An exposed β-strand offers backbone groups for hydrogen bonding, but a binder must pair with them while also accommodating the polar and greasy side chains around them. This site, on a thioesterase domain-containing protein from Aspergillaceae, combined such a strand with nearby loops and a helix. All structures and outcomes here were computed by a prediction model, not measured, and real binding may differ.

Target sequence: MAPKSNPSALDASSYRHPDRNGPYEPLRKATIRAMLEQGIEYNTLSENALSWADDQDPFGHVMAPAYVHYAGNCFVRLLESFQDRLKDKYSDLMSGRGIGPMTNQSTIKIKRVVKYPDLIIAGARISDVRSDRIHVVYSIWSVNQNAQVAEVHTWVVFFDHKQKRTANLIEEGSVYQSLHASLTERAAESSRTLKAWQEKQAQKADAKKANL

Starting binder, a 76-residue minibinder: PRIRIRVYENRDSARIELYLDPDASDRDAIDRFWRVADRAARYVHERYPGKDYGAIIDMNLDLDGRLDLVAVIEAS

Predicted structure:
Amino acid sequence: MAPKSNPSALDASSYRHPDRNGPYEPLRKATIRAMLEQGIEYNTLSENALSWADDQDPFGHVMAPAYVHYAGNCFVRLLESFQDRLKDKYSDLMSGRGIGPMTNQSTIKIKRVVKYPDLIIAGARISDVRSDRIHVVYSIWSVNQNAQVAEVHTWVVFFDHKQKRTANLIEEGSVYQSLHASLTERAAESSRTLKAWQEKQAQKADAKKANL
Amino acid sequence: PRIRIRVYENRDSARIELYLDPDASDRDAIDRFWRVADRAARYVHERYPGKDYGAIIDMNLDLDGRLDLVAVIEAS
Repeated sequence: MAPKSNPSALDASSYRHPDRNGPYEPLRKATIRAMLEQGIEYNTLSENALSWADDQDPFGHVMAPAYVHYAGNCFVRLLESFQDRLKDKYSDLMSGRGIGPMTNQSTIKIKRVVKYPDLIIAGARISDVRSDRIHVVYSIWSVNQNAQVAEVHTWVVFFDHKQKRTANLIEEGSVYQSLHASLTERAAESSRTLKAWQEKQAQKADAKKANL
Repeated sequence: PRIRIRVYENRDSARIELYLDPDASDRDAIDRFWRVADRAARYVHERYPGKDYGAIIDMNLDLDGRLDLVAVIEAS
């Protein structure tokens, strides 16, 4: 017989269930499926337990800086996904010794209030690729609500820390050219997935009006 | 002190705009900006519970390290 205890909401919020068939797993899976259907990259997903003390004000609302934190976890996973293309240059990227990323603009769009307890799943898609920067959209979901609660839109500039200027990936050699091509392909794949989902939603809305 | 606030409110809707001047964007001012933004979001959410809630916070960092912050919190 399993011991009975008062479960900490922090334990539940961290989604640290030893039983993958527990009551939260179906909703977690549904949330991930919905994110992937909208073009979010699976390998950028990050699950974040909602911390009572760190993530919300005393009256139970998740504070705006928490959304930056959730996006930051996805950003780290995004950067890790560059390793295969960057090879030896990956350590320069992660240490700021050469060409590395710099987020120079962020827009946080908060759509729903999030309250303790909850599990937050964040993920990213690349929405635009230029010679010296990428636009990244982070999608932040509440598992309890099974809904997107925020988006964070960022411009990430590739900056050459030695030359103190933006770096044109296309002109920085074959390793960076390969990264740029890979990012362009990933952005196109995410965009196609999102557009298909949007078309399905529009068709469902039209069908509903026709059945009035 | 350094956070500018504009409030547009009527019976059915609210819009609160917050601005942090880049010349005033030290660490303490940025921390106050977030706290004011969170209070504004709570006010709007609680006072207009049946309305569509949304908030947009724009953060721009220039090459000199100056941070420009704008928040728009709405219910309509």

The binder's third strand paired with the target from Asn104 to Ile110, while its first helix lay against the target's Asp57 to Pro65 region. Each step was made on the running best, initially this design.

## Step 1: position 58

Threonine went in place of the binder's strand residue Asp58, which had hydrogen-bonded to and packed against target Thr107. For this binder, the swap was predicted to be binding-neutral, and it was not kept. Threonine retained the hydrogen bond, suggesting that a charge was unnecessary here.

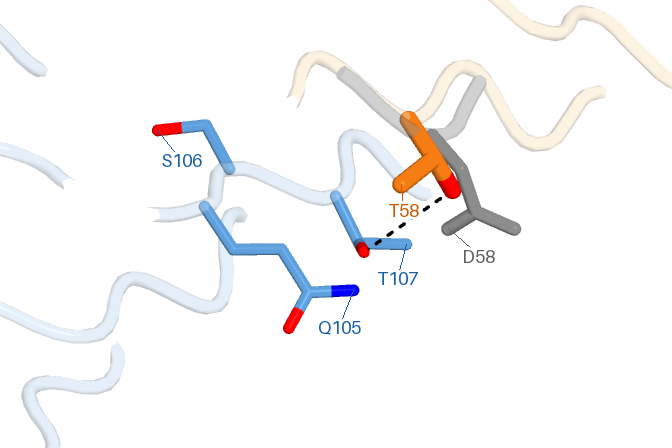
Threonine (orange) in place of Asp58 (gray), with target Gln105, Ser106 and Thr107 (blue). These views use one predicted model apiece and draw its polar contacts as dashes; the text follows the consensus of the predictions, so the two can differ.

## Step 2: positions 38 and 61

The binder received glutamate in place of Asp38 and isoleucine in place of Leu61. From the helix, Asp38 had touched target Met63 and hydrogen-bonded to the backbone of target Ala64; Leu61 had paired backbones with target Asn104. Carrying both swaps, the binder was impaired in predicted binding, and they were dropped. Isoleucine kept the pairing, but glutamate traded aspartate's contacts for a place beside target Asp57. Repulsion between the acids may have contributed, though neither swap was tried alone.

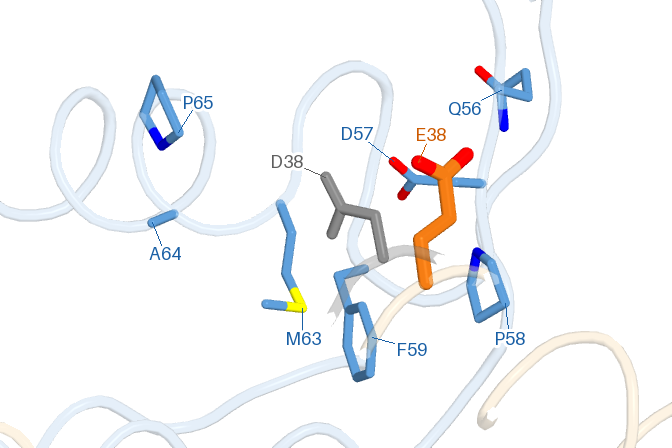
Glutamate in place of Asp38, with target Asp57, Met63, Ala64 and neighbors.

## Step 3: position 55

Histidine went in place of the binder's Ala55, which had paired backbones with target Ile110 and packed against it. With this swap, the modeled binder appeared to bind just as tightly, so alanine stayed. Histidine kept both interactions, suggesting room for a larger side chain. The binder's helix lost some contacts, including Asp38's hydrogen bond, at no evident net cost.

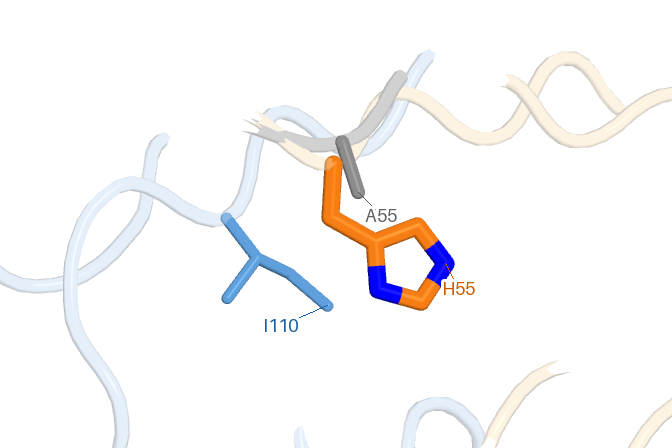
Histidine in place of Ala55, with target Ile110.

## Step 4: positions 38 and 54

Next came tyrosine in place of the binder's Asp38, the contact to target Met63 and Ala64, and alanine in place of Gly54, which had grazed target Ile110. The variant was predicted to be less able to bind and was discarded. Tyrosine spread across target Val62, Met63, Ala64, Tyr67 and Ile110 without the hydrogen bond, and alanine made no steady contact. The ring's bulk or the loss of glycine's flexibility could have outweighed the extra packing.

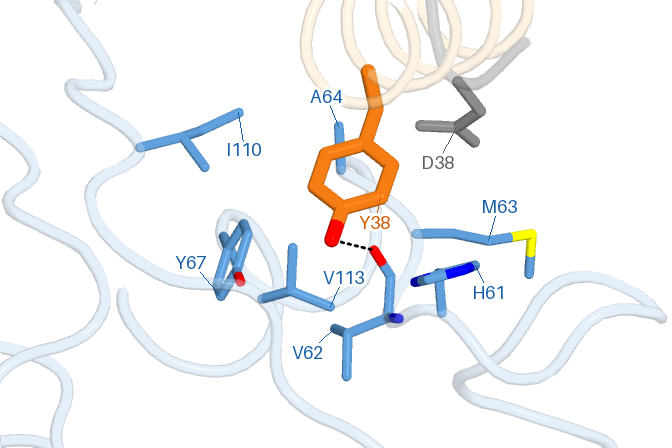
Tyrosine in place of Asp38, with target Val62, Met63, Ala64, Tyr67, Ile110 and neighbors.

## Step 5: positions 41 and 63

The binder took isoleucine in place of Ala41, in the helix, and phenylalanine in place of Leu63, in a loop. Neither old residue had steadily touched the target. The modeled complex suggested that the pair tightened binding, and it became the running best. Phenylalanine packed against target Met102 and Thr166, while isoleucine brushed target Ala64 and Ile110. Burying more nonpolar surface probably helped, though the credit could not be divided.

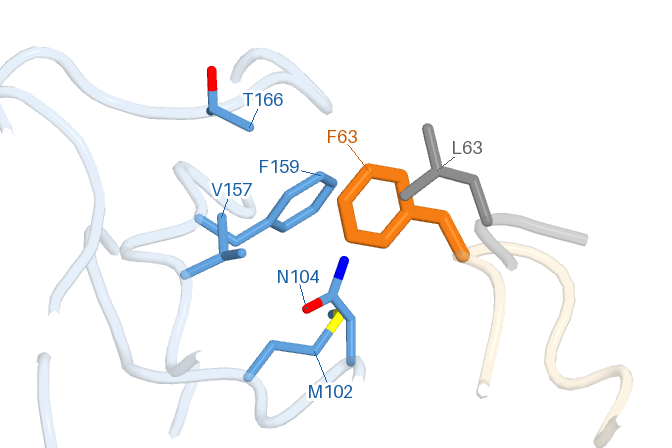
Phenylalanine in place of Leu63, with target Met102, Asn104, Val157, Phe159 and Thr166.

## Step 6: positions 59 and 60

Tyrosine went in place of the binder's Met59 and isoleucine in place of Asn60. Met59 had paired backbones with target Ser106 and packed against it and Ile108; Asn60 had skimmed target Asn104 and Gln105. In this variant, the predicted interaction was weakened, and the running best stood. Isoleucine settled against target Gln105, while tyrosine held target Ser106 but lost Ile108. The rigid ring may have fitted poorly, although either swap could have been responsible.

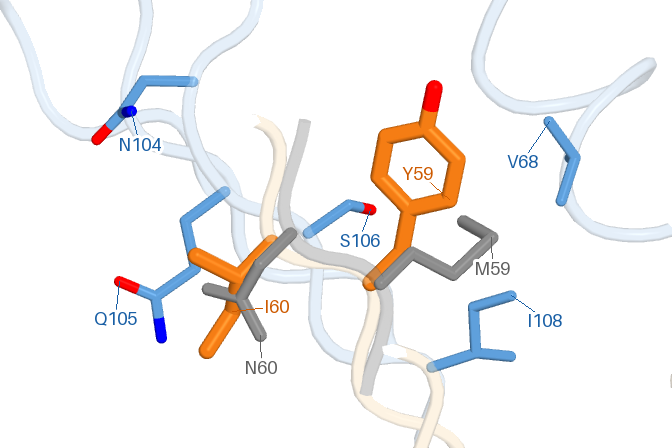
Tyrosine and isoleucine in place of Met59 and Asn60, with target Val68, Asn104, Gln105, Ser106 and Ile108.

## Step 7: position 53

Phenylalanine went in place of the binder's strand residue Tyr53, which in the running best had rested on target Lys111. The swap was predicted to help binding and was carried forward. The ring now lay against target Val113, a nonpolar partner that it probably suited better without the hydroxyl.

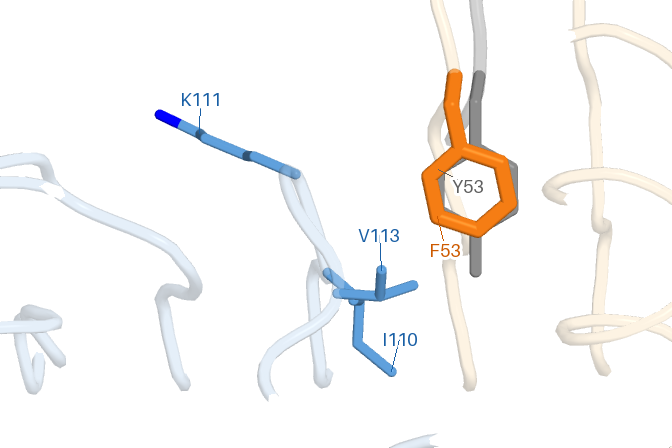
Phenylalanine in place of Tyr53, with target Ile110, Lys111 and Val113.

## Step 8: position 53 again

Leucine then went in place of the binder's Phe53, the ring on target Val113. Carrying leucine, the binder had poorer predicted binding than the running best, so phenylalanine remained. Leucine only grazed target Ile110, Lys111 and Val113. Being nonpolar was apparently insufficient without the ring's reach and flat face.

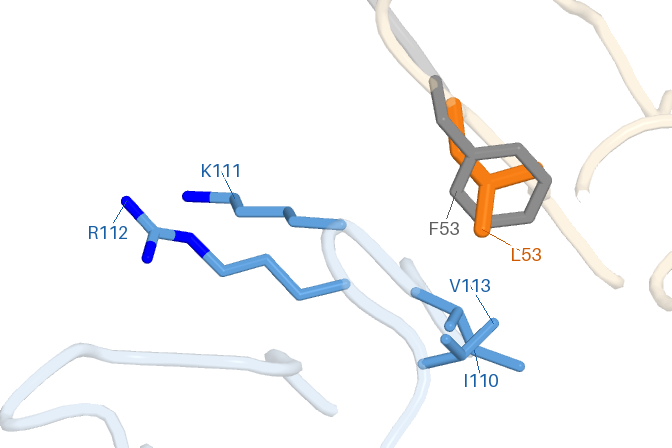
Leucine in place of Phe53, with target Ile110, Lys111, Arg112 and Val113.

## Step 9: position 57

Alanine went in place of the binder's Ile57, which had paired backbones with target Ile108 and packed against it. With alanine, the modeled binder appeared to bind less tightly, and the swap was dropped. Both interactions survived, so the contacts alone did not explain this. Alanine probably buried less surface, and it generally favors strands less than isoleucine does.

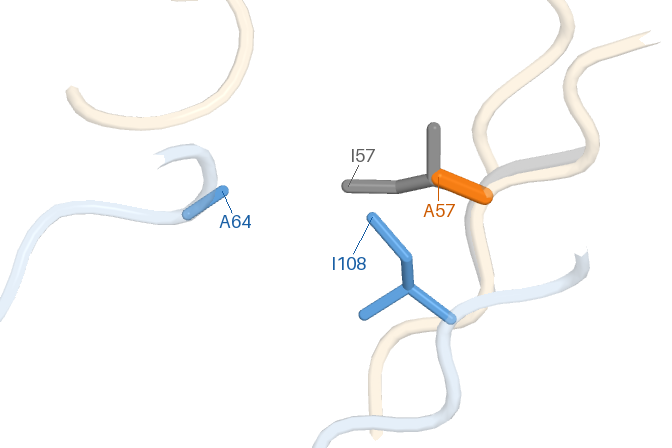
Alanine in place of Ile57, with target Ala64 and Ile108.

## Step 10: positions 59 and 61

The binder received isoleucine in place of Met59, which had paired with and packed against target Ser106, and aspartate in place of Leu61, the backbone partner of target Asn104. The variant was expected to be better able to bind and became the running best. Isoleucine kept methionine's contacts, aspartate added hydrogen bonding to target Asn104 involving the backbone, and the binder's Phe63 gained target Thr103 and Asn104. A strand-favoring residue and a new polar link may together have secured this end of the interface.

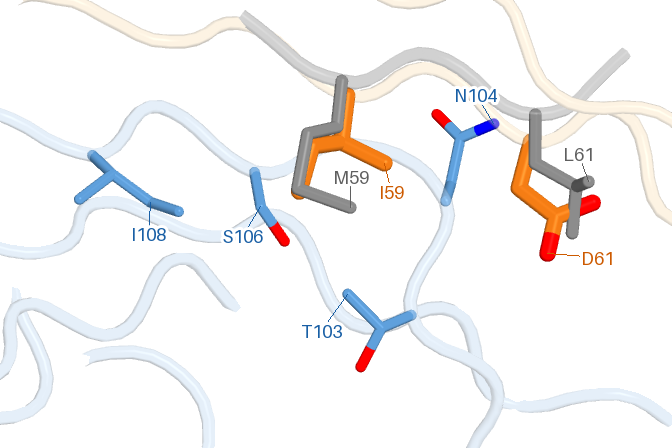
Isoleucine and aspartate in place of Met59 and Leu61, with target Thr103, Asn104, Ser106 and Ile108.

## Step 11: positions 54 and 63

Phenylalanine went in place of the binder's Gly54, which had lightly touched target Ile110, and threonine in place of Phe63, which had covered target Met102, Thr103 and Asn104. The modeled complex suggested looser binding, and neither swap was kept. The new ring gained no real packing, threonine made no steady contact, and the binder's Asp61 lost its added hydrogen bond. Uncovering the target's Met102 patch was a plausible cause, though replacing glycine could also have hurt.

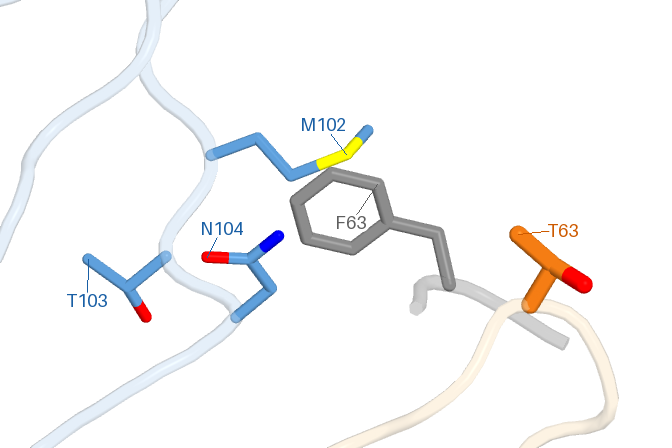
Threonine in place of Phe63, with target Met102, Thr103 and Asn104.

## Step 12: positions 38 and 61 again

The binder took phenylalanine in place of Asp38, the contact to target Met63 and Ala64, and glutamine in place of Asp61, which had hydrogen-bonded to target Asn104. In this variant, the predicted interaction was greatly weakened, and both aspartates stayed. Phenylalanine packed on target Val62, Met63 and Ala64 without a hydrogen bond, and glutamine kept only the backbone pairing. The binder's Phe53 and Phe63 also lost contacts, suggesting that the pair disturbed both ends of the interface.

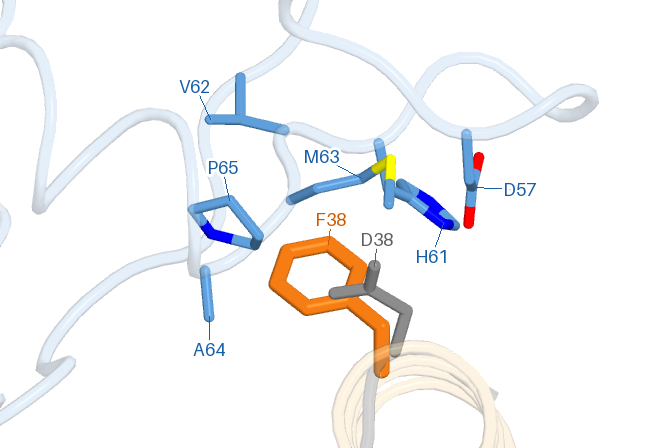
Phenylalanine in place of Asp38, with target Val62, Met63, Ala64 and neighbors.

## Step 13: position 56

Glutamate went in place of the binder's Ile56, which had only skimmed target Thr107, Ile108 and Lys109. The swap was computed to be binding-neutral and was not adopted. Glutamate packed against target Thr107 and Lys109 but formed no salt bridge, perhaps explaining why the opposite charges brought no gain.

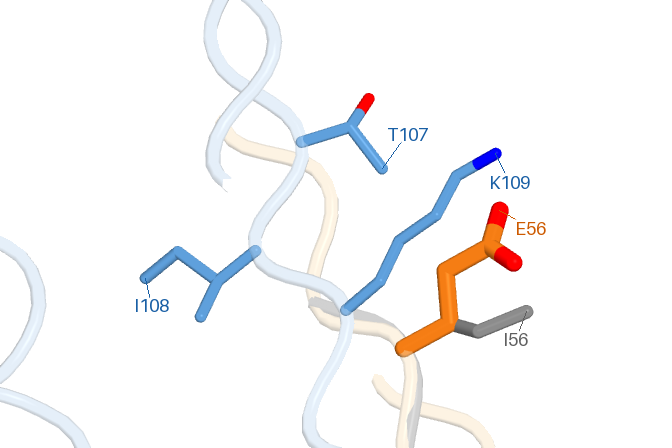
Glutamate in place of Ile56, with target Thr107, Ile108 and Lys109.

## Step 14: position 58 again

Threonine was tried again in place of the binder's Asp58, still hydrogen-bonded to target Thr107. Carrying it, the binder was essentially unchanged in predicted binding, and the running best stood. This time threonine lost the bond and packed against target Gln105, so the bond appeared dispensable.

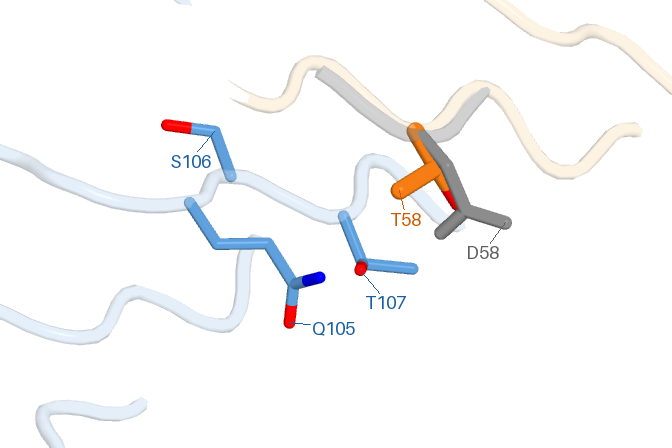
Threonine in place of Asp58, with target Gln105, Ser106 and Thr107.

## Step 15: positions 55 and 56

Asparagine went in place of the binder's Ala55, which had paired with and packed against target Ile110, and valine in place of Ile56, which had brushed target Thr107 to Lys109. With both, the modeled binder appeared to bind less tightly, and they were dropped. Valine touched as lightly as before, asparagine exchanged packing for a hydrogen bond to the backbone of target Ile110, and the binder's Phe53 left target Val113. Since histidine had kept that packing and been tolerated, its loss may have mattered, though valine's share was unknown.

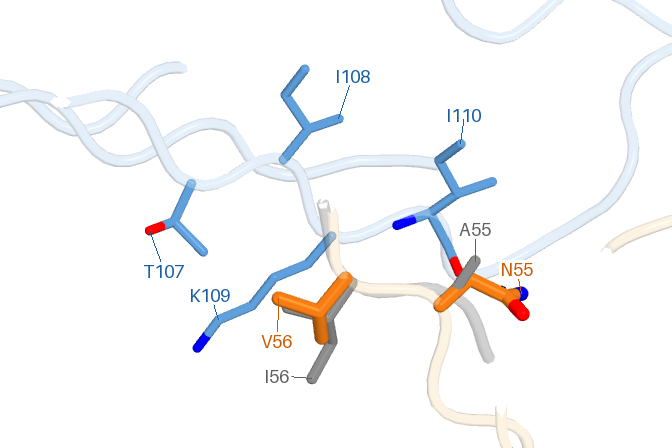
Asparagine and valine in place of Ala55 and Ile56, with target Thr107, Ile108, Lys109 and Ile110.

## What the target wants

The overall best came from step 10 and carried Ile41, Phe53, Ile59, Asp61 and Phe63. Its interface was modeled with confidence, and its predicted binding was far better than the starting design's.

Final binder: PRIRIRVYENRDSARIELYLDPDASDRDAIDRFWRVADRAIRYVHERYPGKDFGAIIDINDDFDGRLDLVAVIEAS

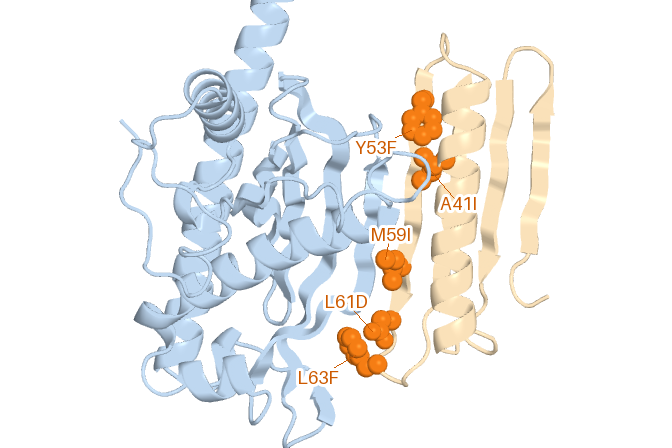
The final complex, with the target pale blue, the binder pale orange and the changed side chains as orange spheres.

The predictions favored a strand whose positions 55, 57, 59 and 61 paired with target Ile110, Ile108, Ser106 and Asn104. Along it they favored a side chain that packs at 55, isoleucine at 57 and, as a pair, isoleucine at 59 with aspartate at 61. Phenylalanine suited both ends, with binder position 53 on target Val113 and position 63 on target Met102 to Asn104. Binder positions 56 and 58 tolerated the polar swaps tried.

In the binder's helix, the favored design set Trp34 on target Ala64, Pro65 and Ile108, Asp38 at the backbone of target Ala64, Arg42 on target Phe59 and His61, and His45 on target Val113. Of these, only Asp38 was varied.

The predictions argued against shrinking binder positions 53 or 57. Less certainly, because those swaps came in pairs, they also disfavored larger residues at 38, replacing Gly54, asparagine at 55, tyrosine at 59 and removing the ring at 63.